The target is the CRISPR-associated endonuclease Cas2 from Roseomonas marmotae. Its site comprises one face of a helix, a neighbouring β-strand and the aspartate-rich loop that joins them.

Target sequence: MYVLITYDVEARRTRRFHKLLSRYLVQEQNSVFGGEMTNATLLRLHRELAKIARDDDRVFQVIAENRHNVAVSLLCKSDTNATLRNVAHDHHIKNNMVL

The binder is a 126-residue nanobody (VHH) with this starting sequence: QVQLQESGGGLVQAGGSLRLSCAASGNFYYPNPVGWYRQAPGKERELVASINPLGNTYYADSVKGRFTISRDNAKNTVYLQMNSLKPEDTAVYYCAASLRIIFNPRLFYESDVDYWGQGTQVTVSS

A model of the two together, with the target as the first chain:
Amino acid sequence: MYVLITYDVEARRTRRFHKLLSRYLVQEQNSVFGGEMTNATLLRLHRELAKIARDDDRVFQVIAENRHNVAVSLLCKSDTNATLRNVAHDHHIKNNMVL
Amino acid sequence: QVQLQESGGGLVQAGGSLRLSCAASGNFYYPNPVGWYRQAPGKERELVASINPLGNTYYADSVKGRFTISRDNAKNTVYLQMNSLKPEDTAVYYCAASLRIIFNPRLFYESDVDYWGQGTQVTVSS
């Protein structure tokens, strides 16, 4: 399955979330992580997230059962006045983030 | 796109039992948090029970000990077993799901809900 996770926590706590998620997923942006995993691996990640999260934290999670049903892309500008551009993600080939 | 379909509602005498089901379709997929809300006539909608991805559960005080929430990931379905039903349990019951990981299922607020079912009527007669 493909999983996208994003978090919005206090700045002083972001490092722990970043370190944890980097063991399982590819960082797409600050606080945005995506990649393929099994249900068993996702449950392990949830248990570890619960150890560092506060009760009132919210962590967004999007799951696609089949990675081929989604497309993942980044929209970027080359400079301050440039039009947004769709940048192909190099992870499409190996880790595939079709989502 | 994503649909939550409730079933299992109906008319039952006080002291009876019902089991509600919430089947998810489309691209909605476990292990998302799921809750059951209910709304009686003239009242605000209230959270009855919830379950998070870790299997932790919450129950409102009014149903604690009588209702049980459970999940079947293979069928992509959540259940609410309702025992010892009372006339006060009469309401439309709604399945609710969130895209957020909710670590304390007591804190599953309406503002967290991304998908609602259409509702199923439960009527408990005296």

All structures and affinity changes described here come from a predictive model, not from experiment. Residues are numbered sequentially along each chain, not by an antibody scheme. Each step is made on, and compared with, the best design so far, called the parent.

Step 1, Leu99Val + Phe103Gly in CDR3, gives a large predicted loss of affinity. In the parent, Phe103 rests against target Leu49, Ala50, Ala53, Asp57 and Val59, while Leu99 touches target Phe60 and pairs its backbone with that of Gln61. The variant cannot be placed reliably. Emptying a mostly hydrophobic pocket is the likely cause, although the two replacements are not separated.

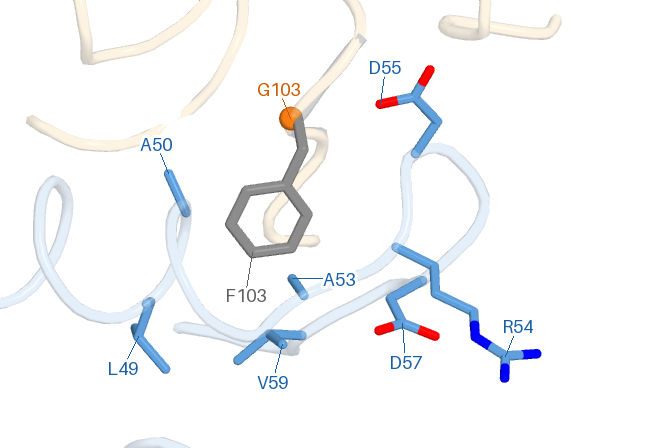
Phe103Gly overlaid on the parent's pose, with the old side chain gray, the new residue orange and target residues, including Leu49, Ala50, Ala53 and Val59, blue. In every panel, a dashed line is a polar contact in that particular model; the text follows the consensus of the predictions, so the two can differ.

In step 2, Leu107Gly in CDR3 is expected to reduce affinity sharply. The leucine lies against target Asp55 and Asp56, and its backbone hydrogen-bonds to target Arg58. No dependable pose remains with glycine, which may both remove packing and loosen the loop.

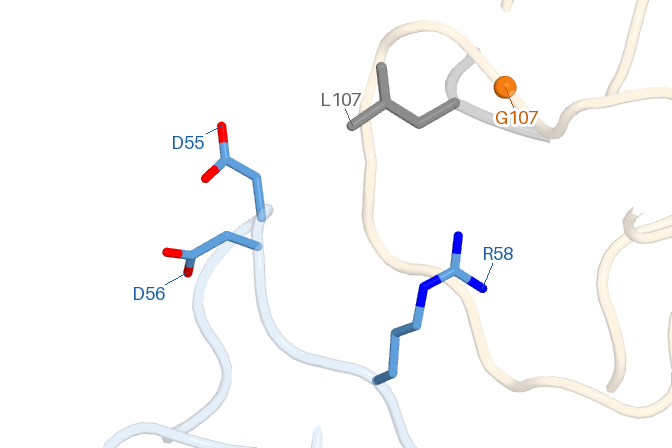
Leu107Gly beside target Asp55, Asp56 and Arg58.

Step 3 introduces Leu54Glu in CDR2, and predicted affinity decreases. Leucine covers His46 and Arg47 on the target helix. Glutamate could in principle pair with that arginine, but the variant's placement is uncertain, suggesting that nonpolar contact serves better here.

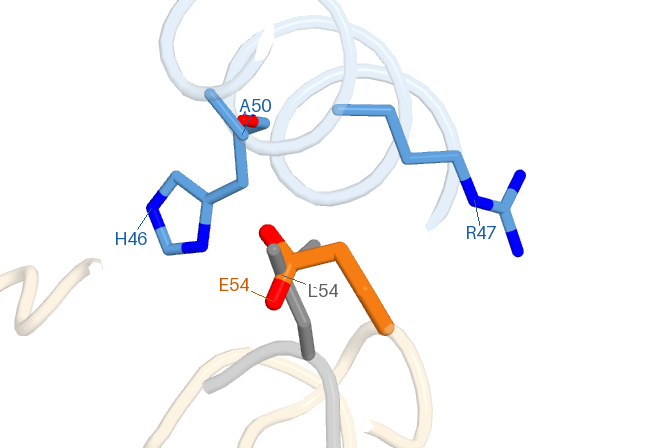
Leu54Glu near target His46, Arg47 and Ala50.

With Ile102Lys in CDR3, step 4 brings a large predicted loss. The isoleucine touches target Arg58, and the lysine variant has no well-defined binding mode. Repulsion between two positive side chains is a plausible explanation.

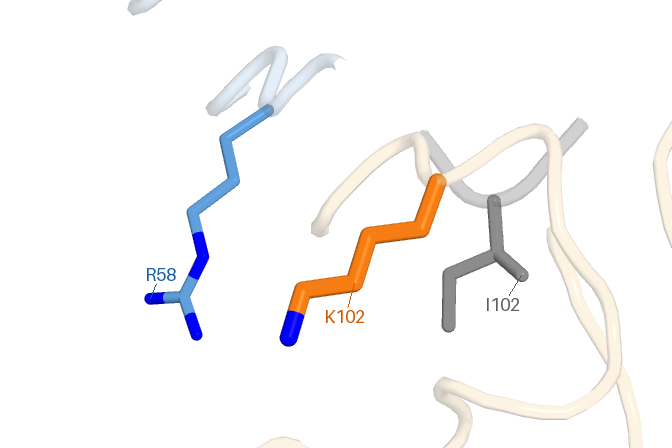
Ile102Lys next to target Arg58.

Step 5, Pro53Ser in CDR2, is expected to enhance affinity. Proline only leans on target His46, whereas serine keeps that contact and adds a hydrogen bond. A small polar group appears to suit the imidazole, even though binder Ile102 loses its contact with target Arg58. This variant becomes the parent.

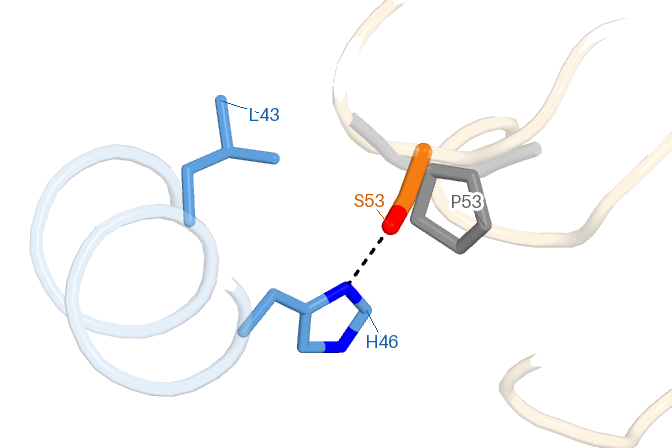
Pro53Ser with target Leu43 and His46.

In step 6, Asn104Thr in CDR3, predicted affinity decreases steeply. The asparagine sits against target Asp55, and no reliable pose is found with threonine. The shorter, β-branched side chain may fit this turn poorly, but the single contact does not explain so large an effect.

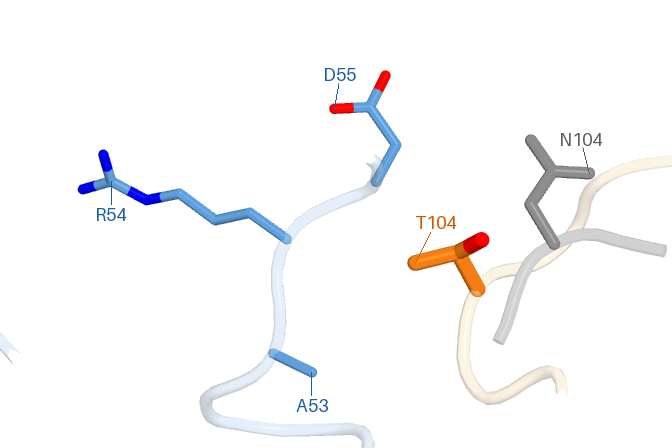
Asn104Thr beside target Ala53, Arg54 and Asp55.

Step 7 makes Ile101Arg in CDR3, with a large predicted loss. Ile101 nestles among target His46, Val59 and Gln61 and forms a main-chain hydrogen bond with Val59. The arginine variant lacks a credible pose, probably because a long, charged side chain is hard to accommodate between helix and strand.

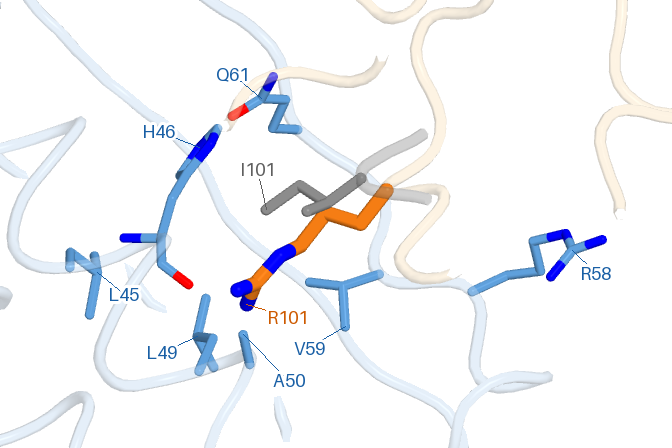
Ile101Arg overlaid on the parent's pose, among target residues including His46, Leu49, Val59 and Gln61.

Ile101Val + Asp112Thr, both in CDR3, make up step 8 and are expected to reduce affinity greatly. Valine trims the side chain that meets target His46, Val59 and Gln61, and threonine removes the charge behind a salt bridge to target Arg58. The complex is no longer modelled with confidence, and either replacement could be responsible.

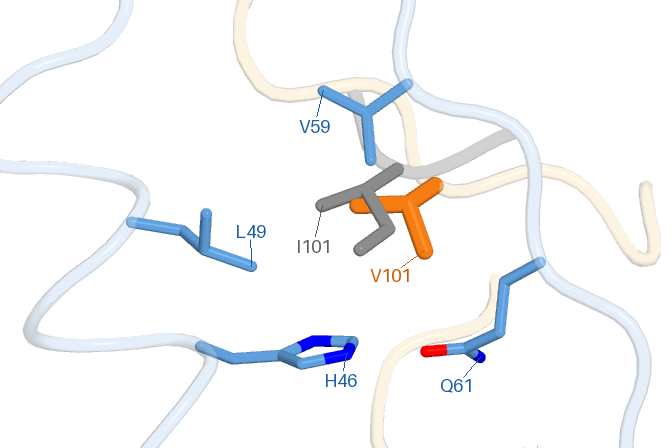
Ile101Val with target His46, Leu49, Val59 and Gln61.

Step 9, Leu99Phe in CDR3, leaves predicted affinity about the same. The backbone pairing with target Gln61 persists, joined by a further hydrogen bond to that residue and packing against target Phe60. These additions bring no evident benefit, so the main chain may matter most here. The parent keeps leucine.

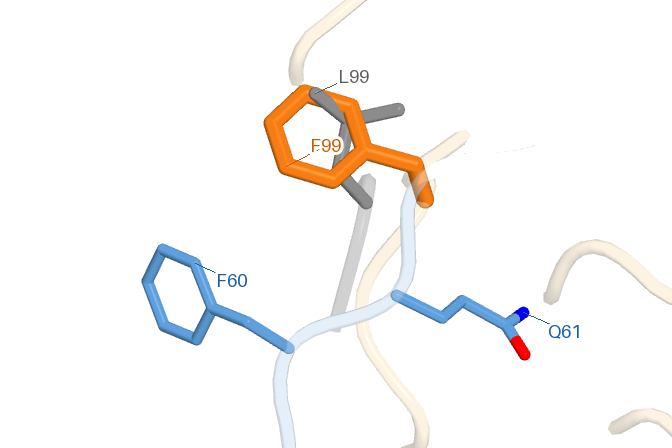
Leu99Phe beside target Phe60 and Gln61.

Step 10 combines CDR1 and CDR3 replacements, Pro31Phe + Leu99Gln, and predicted affinity increases. Proline reaches only target Leu42 and Ile63, while phenylalanine also meets Met1, Asn39 and Leu43 and makes a backbone hydrogen bond to Gln61. Binder Gln99 preserves the main-chain pairing, and binder Asn104 gains a hydrogen bond to target Asp55. The ring's wider coverage of a largely hydrophobic patch may contribute, but neither replacement is tested alone. Both are carried forward.

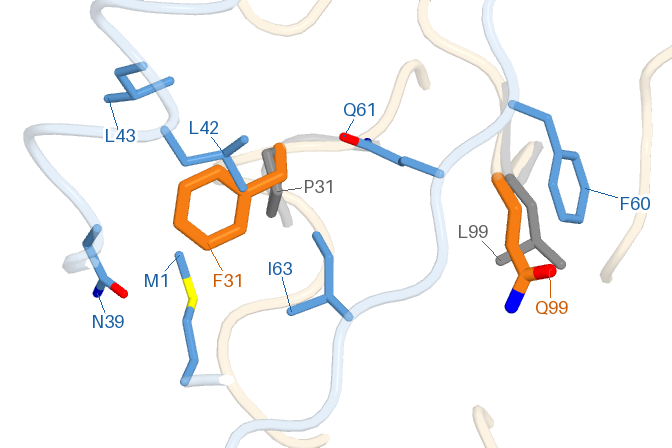
Pro31Phe + Leu99Gln with target Met1, Asn39, Leu42, Leu43, Phe60, Gln61 and Ile63.

Phe31Leu in CDR1, step 11, produces a large predicted loss. Leucine holds none of the ring's contacts consistently. Binder Tyr29 now meets target Asn39, and binder Tyr30 meets target Gln61 and Ile63, while CDR3 residues Gln99, Arg100 and Leu107 each lose a contact. Hydrophobicity alone thus seems insufficient, and the ring's size and shape may help seat both loops.

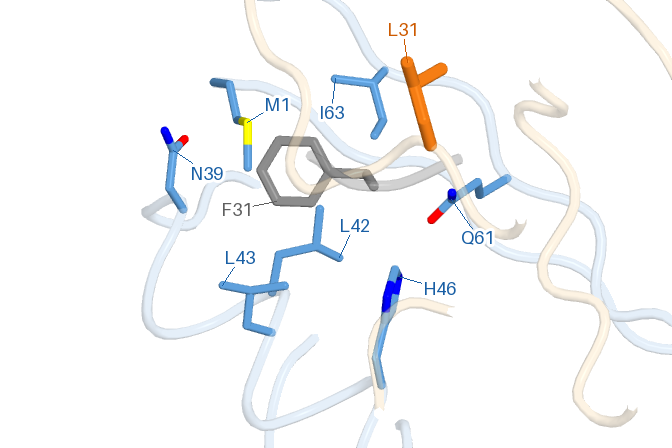
Phe31Leu among target residues including Met1, Leu42, Leu43 and Ile63.

In step 12, Asn32Tyr in CDR1 yields a predicted gain. Asparagine only grazes target Gln61 and Ile63, whereas tyrosine lies against both, presumably because its broad ring reaches across the strand. Binder Phe28 also gains contacts with target Ile63, Ala64 and Glu65, although binder Asn27 loses a backbone hydrogen bond to that glutamate. Tyr32 joins the parent.

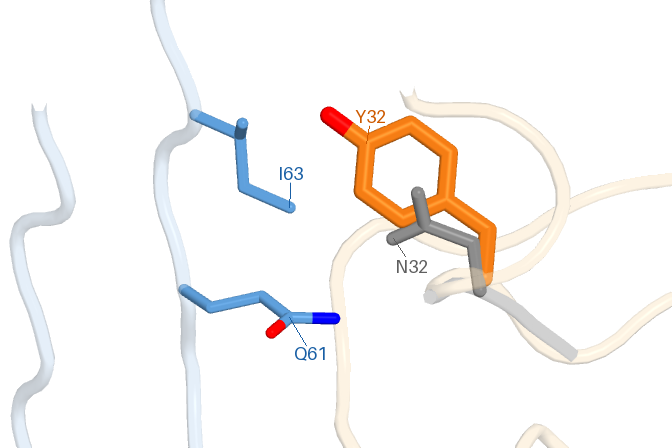
Asn32Tyr next to target Gln61 and Ile63.

Step 13, Tyr29Phe in CDR1, is essentially neutral for predicted affinity. Neither ring makes lasting contact with the target, so the hydroxyl appears dispensable. The parent is unchanged.

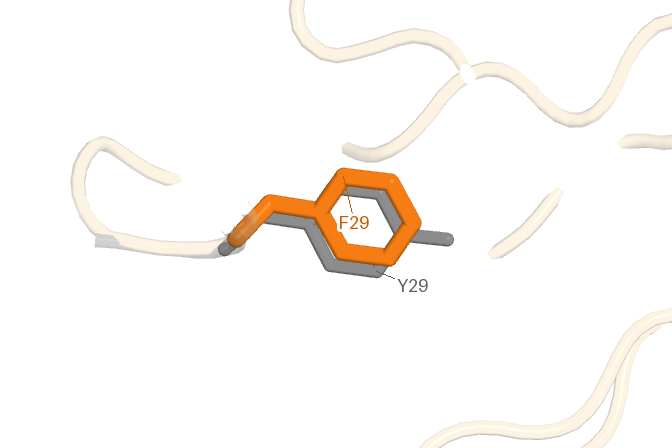
Tyr29Phe, with no target residue near enough to be drawn.

Step 14 places Asp112Tyr in CDR3 and is expected to reduce affinity markedly. The salt bridge to target Arg58 disappears, and tyrosine finds no stable contact in its place. Binder Arg100 and Leu107 also lose their packing against target Arg58 and Asp56, respectively. This single replacement points to a need for negative charge at position 112, consistent with step 8.

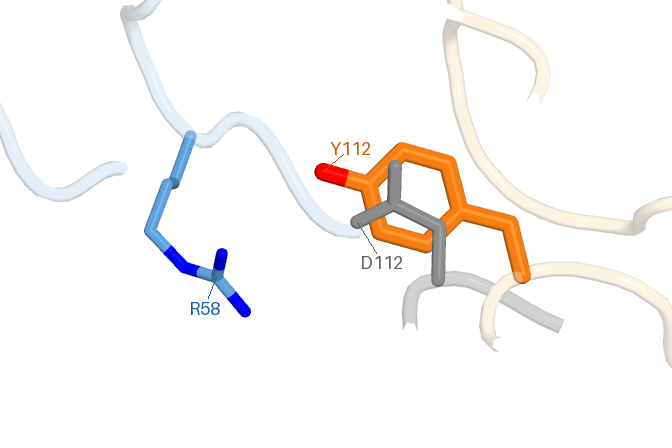
Asp112Tyr near target Arg58.

In step 15, Phe28Gly + Gly55Asp, in CDR1 and CDR2, predicted affinity holds roughly steady. Phe28 contacts target Met1, Ile63, Ala64 and Glu65, whereas glycine merely brushes Ile63. Binder position 55 has no persistent contact before or after. New packing of binder Asn27 against target Glu65, and of binder Ile102 against target Arg58, may compensate. Neither replacement is kept.

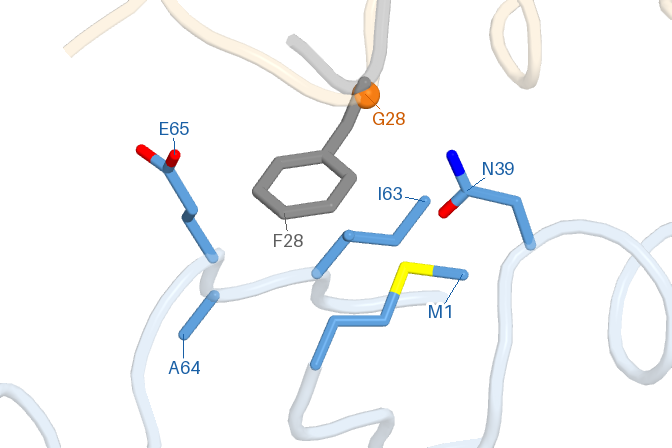
Phe28Gly in the double variant, with target Met1, Asn39, Ile63, Ala64 and Glu65.

Step 16 tests Phe28Gly alone, with no appreciable change in predicted affinity. The ring's contacts are again lost, and binder Asn27 again settles against target Glu65. This packing at the edge of the site seems to add little, and Gly55Asp appears close to neutral in the preceding step. The parent retains Phe28.

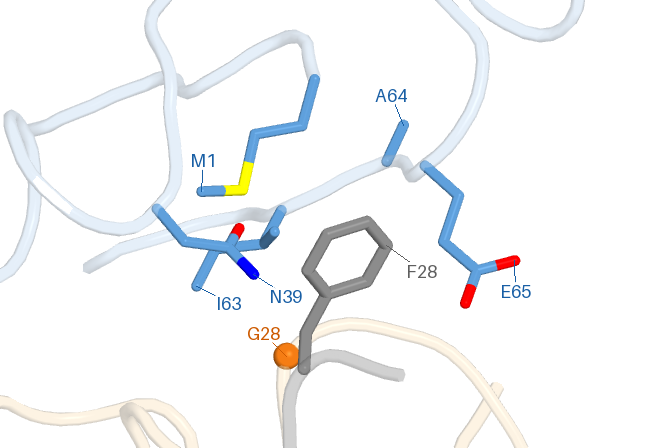
Phe28Gly alone, with target Met1, Asn39, Ile63, Ala64 and Glu65.

The best design overall is that of step 12, carrying Pro31Phe + Asn32Tyr + Pro53Ser + Leu99Gln. It shows a large predicted gain over the starting nanobody, and its interface is modelled with confidence.

Final sequence: QVQLQESGGGLVQAGGSLRLSCAASGNFYYFYPVGWYRQAPGKERELVASINSLGNTYYADSVKGRFTISRDNAKNTVYLQMNSLKPEDTAVYYCAASQRIIFNPRLFYESDVDYWGQGTQVTVSS

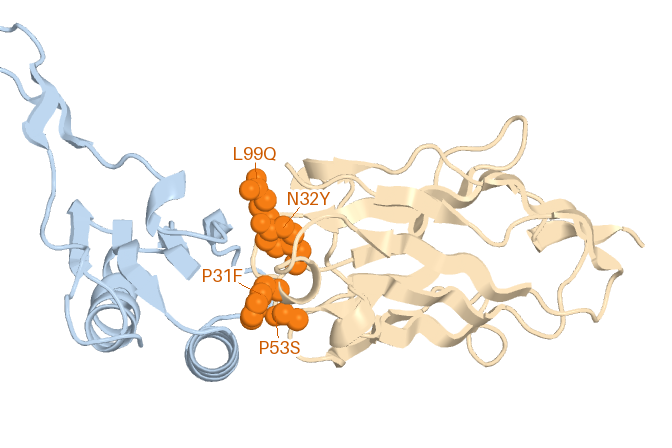
The final complex, with the target pale blue, the binder pale orange and the side chains that differ from the start as orange spheres.

Against this target, the predictions favor a binder that preserves its CDR3 contacts and extends those of CDR1 and CDR2. In CDR3, they favor hydrophobic Ile101 and Phe103 between the target's helix and strand, although the evidence for Phe103 comes from a paired replacement. They also favor Asn104 and Leu107 against the acidic loop, Asp112 opposite target Arg58, and backbone pairing with target Val59 and Gln61. In CDR1, aromatic rings are preferred at positions 31 and 32, covering the target surface around Leu42, Leu43 and Ile63. In CDR2, a small hydrogen-bonding residue at 53 and a nonpolar one at 54 suit target His46 and Arg47.

Binder positions 28, 29 and 55 tolerate the replacements tried, and position 99 accepts leucine, phenylalanine or glutamine. The predictions disfavor positive charge at 101 or 102, glutamate at 54, leucine at 31, threonine at 104, glycine in place of the large CDR3 side chains, and loss of the acid at 112.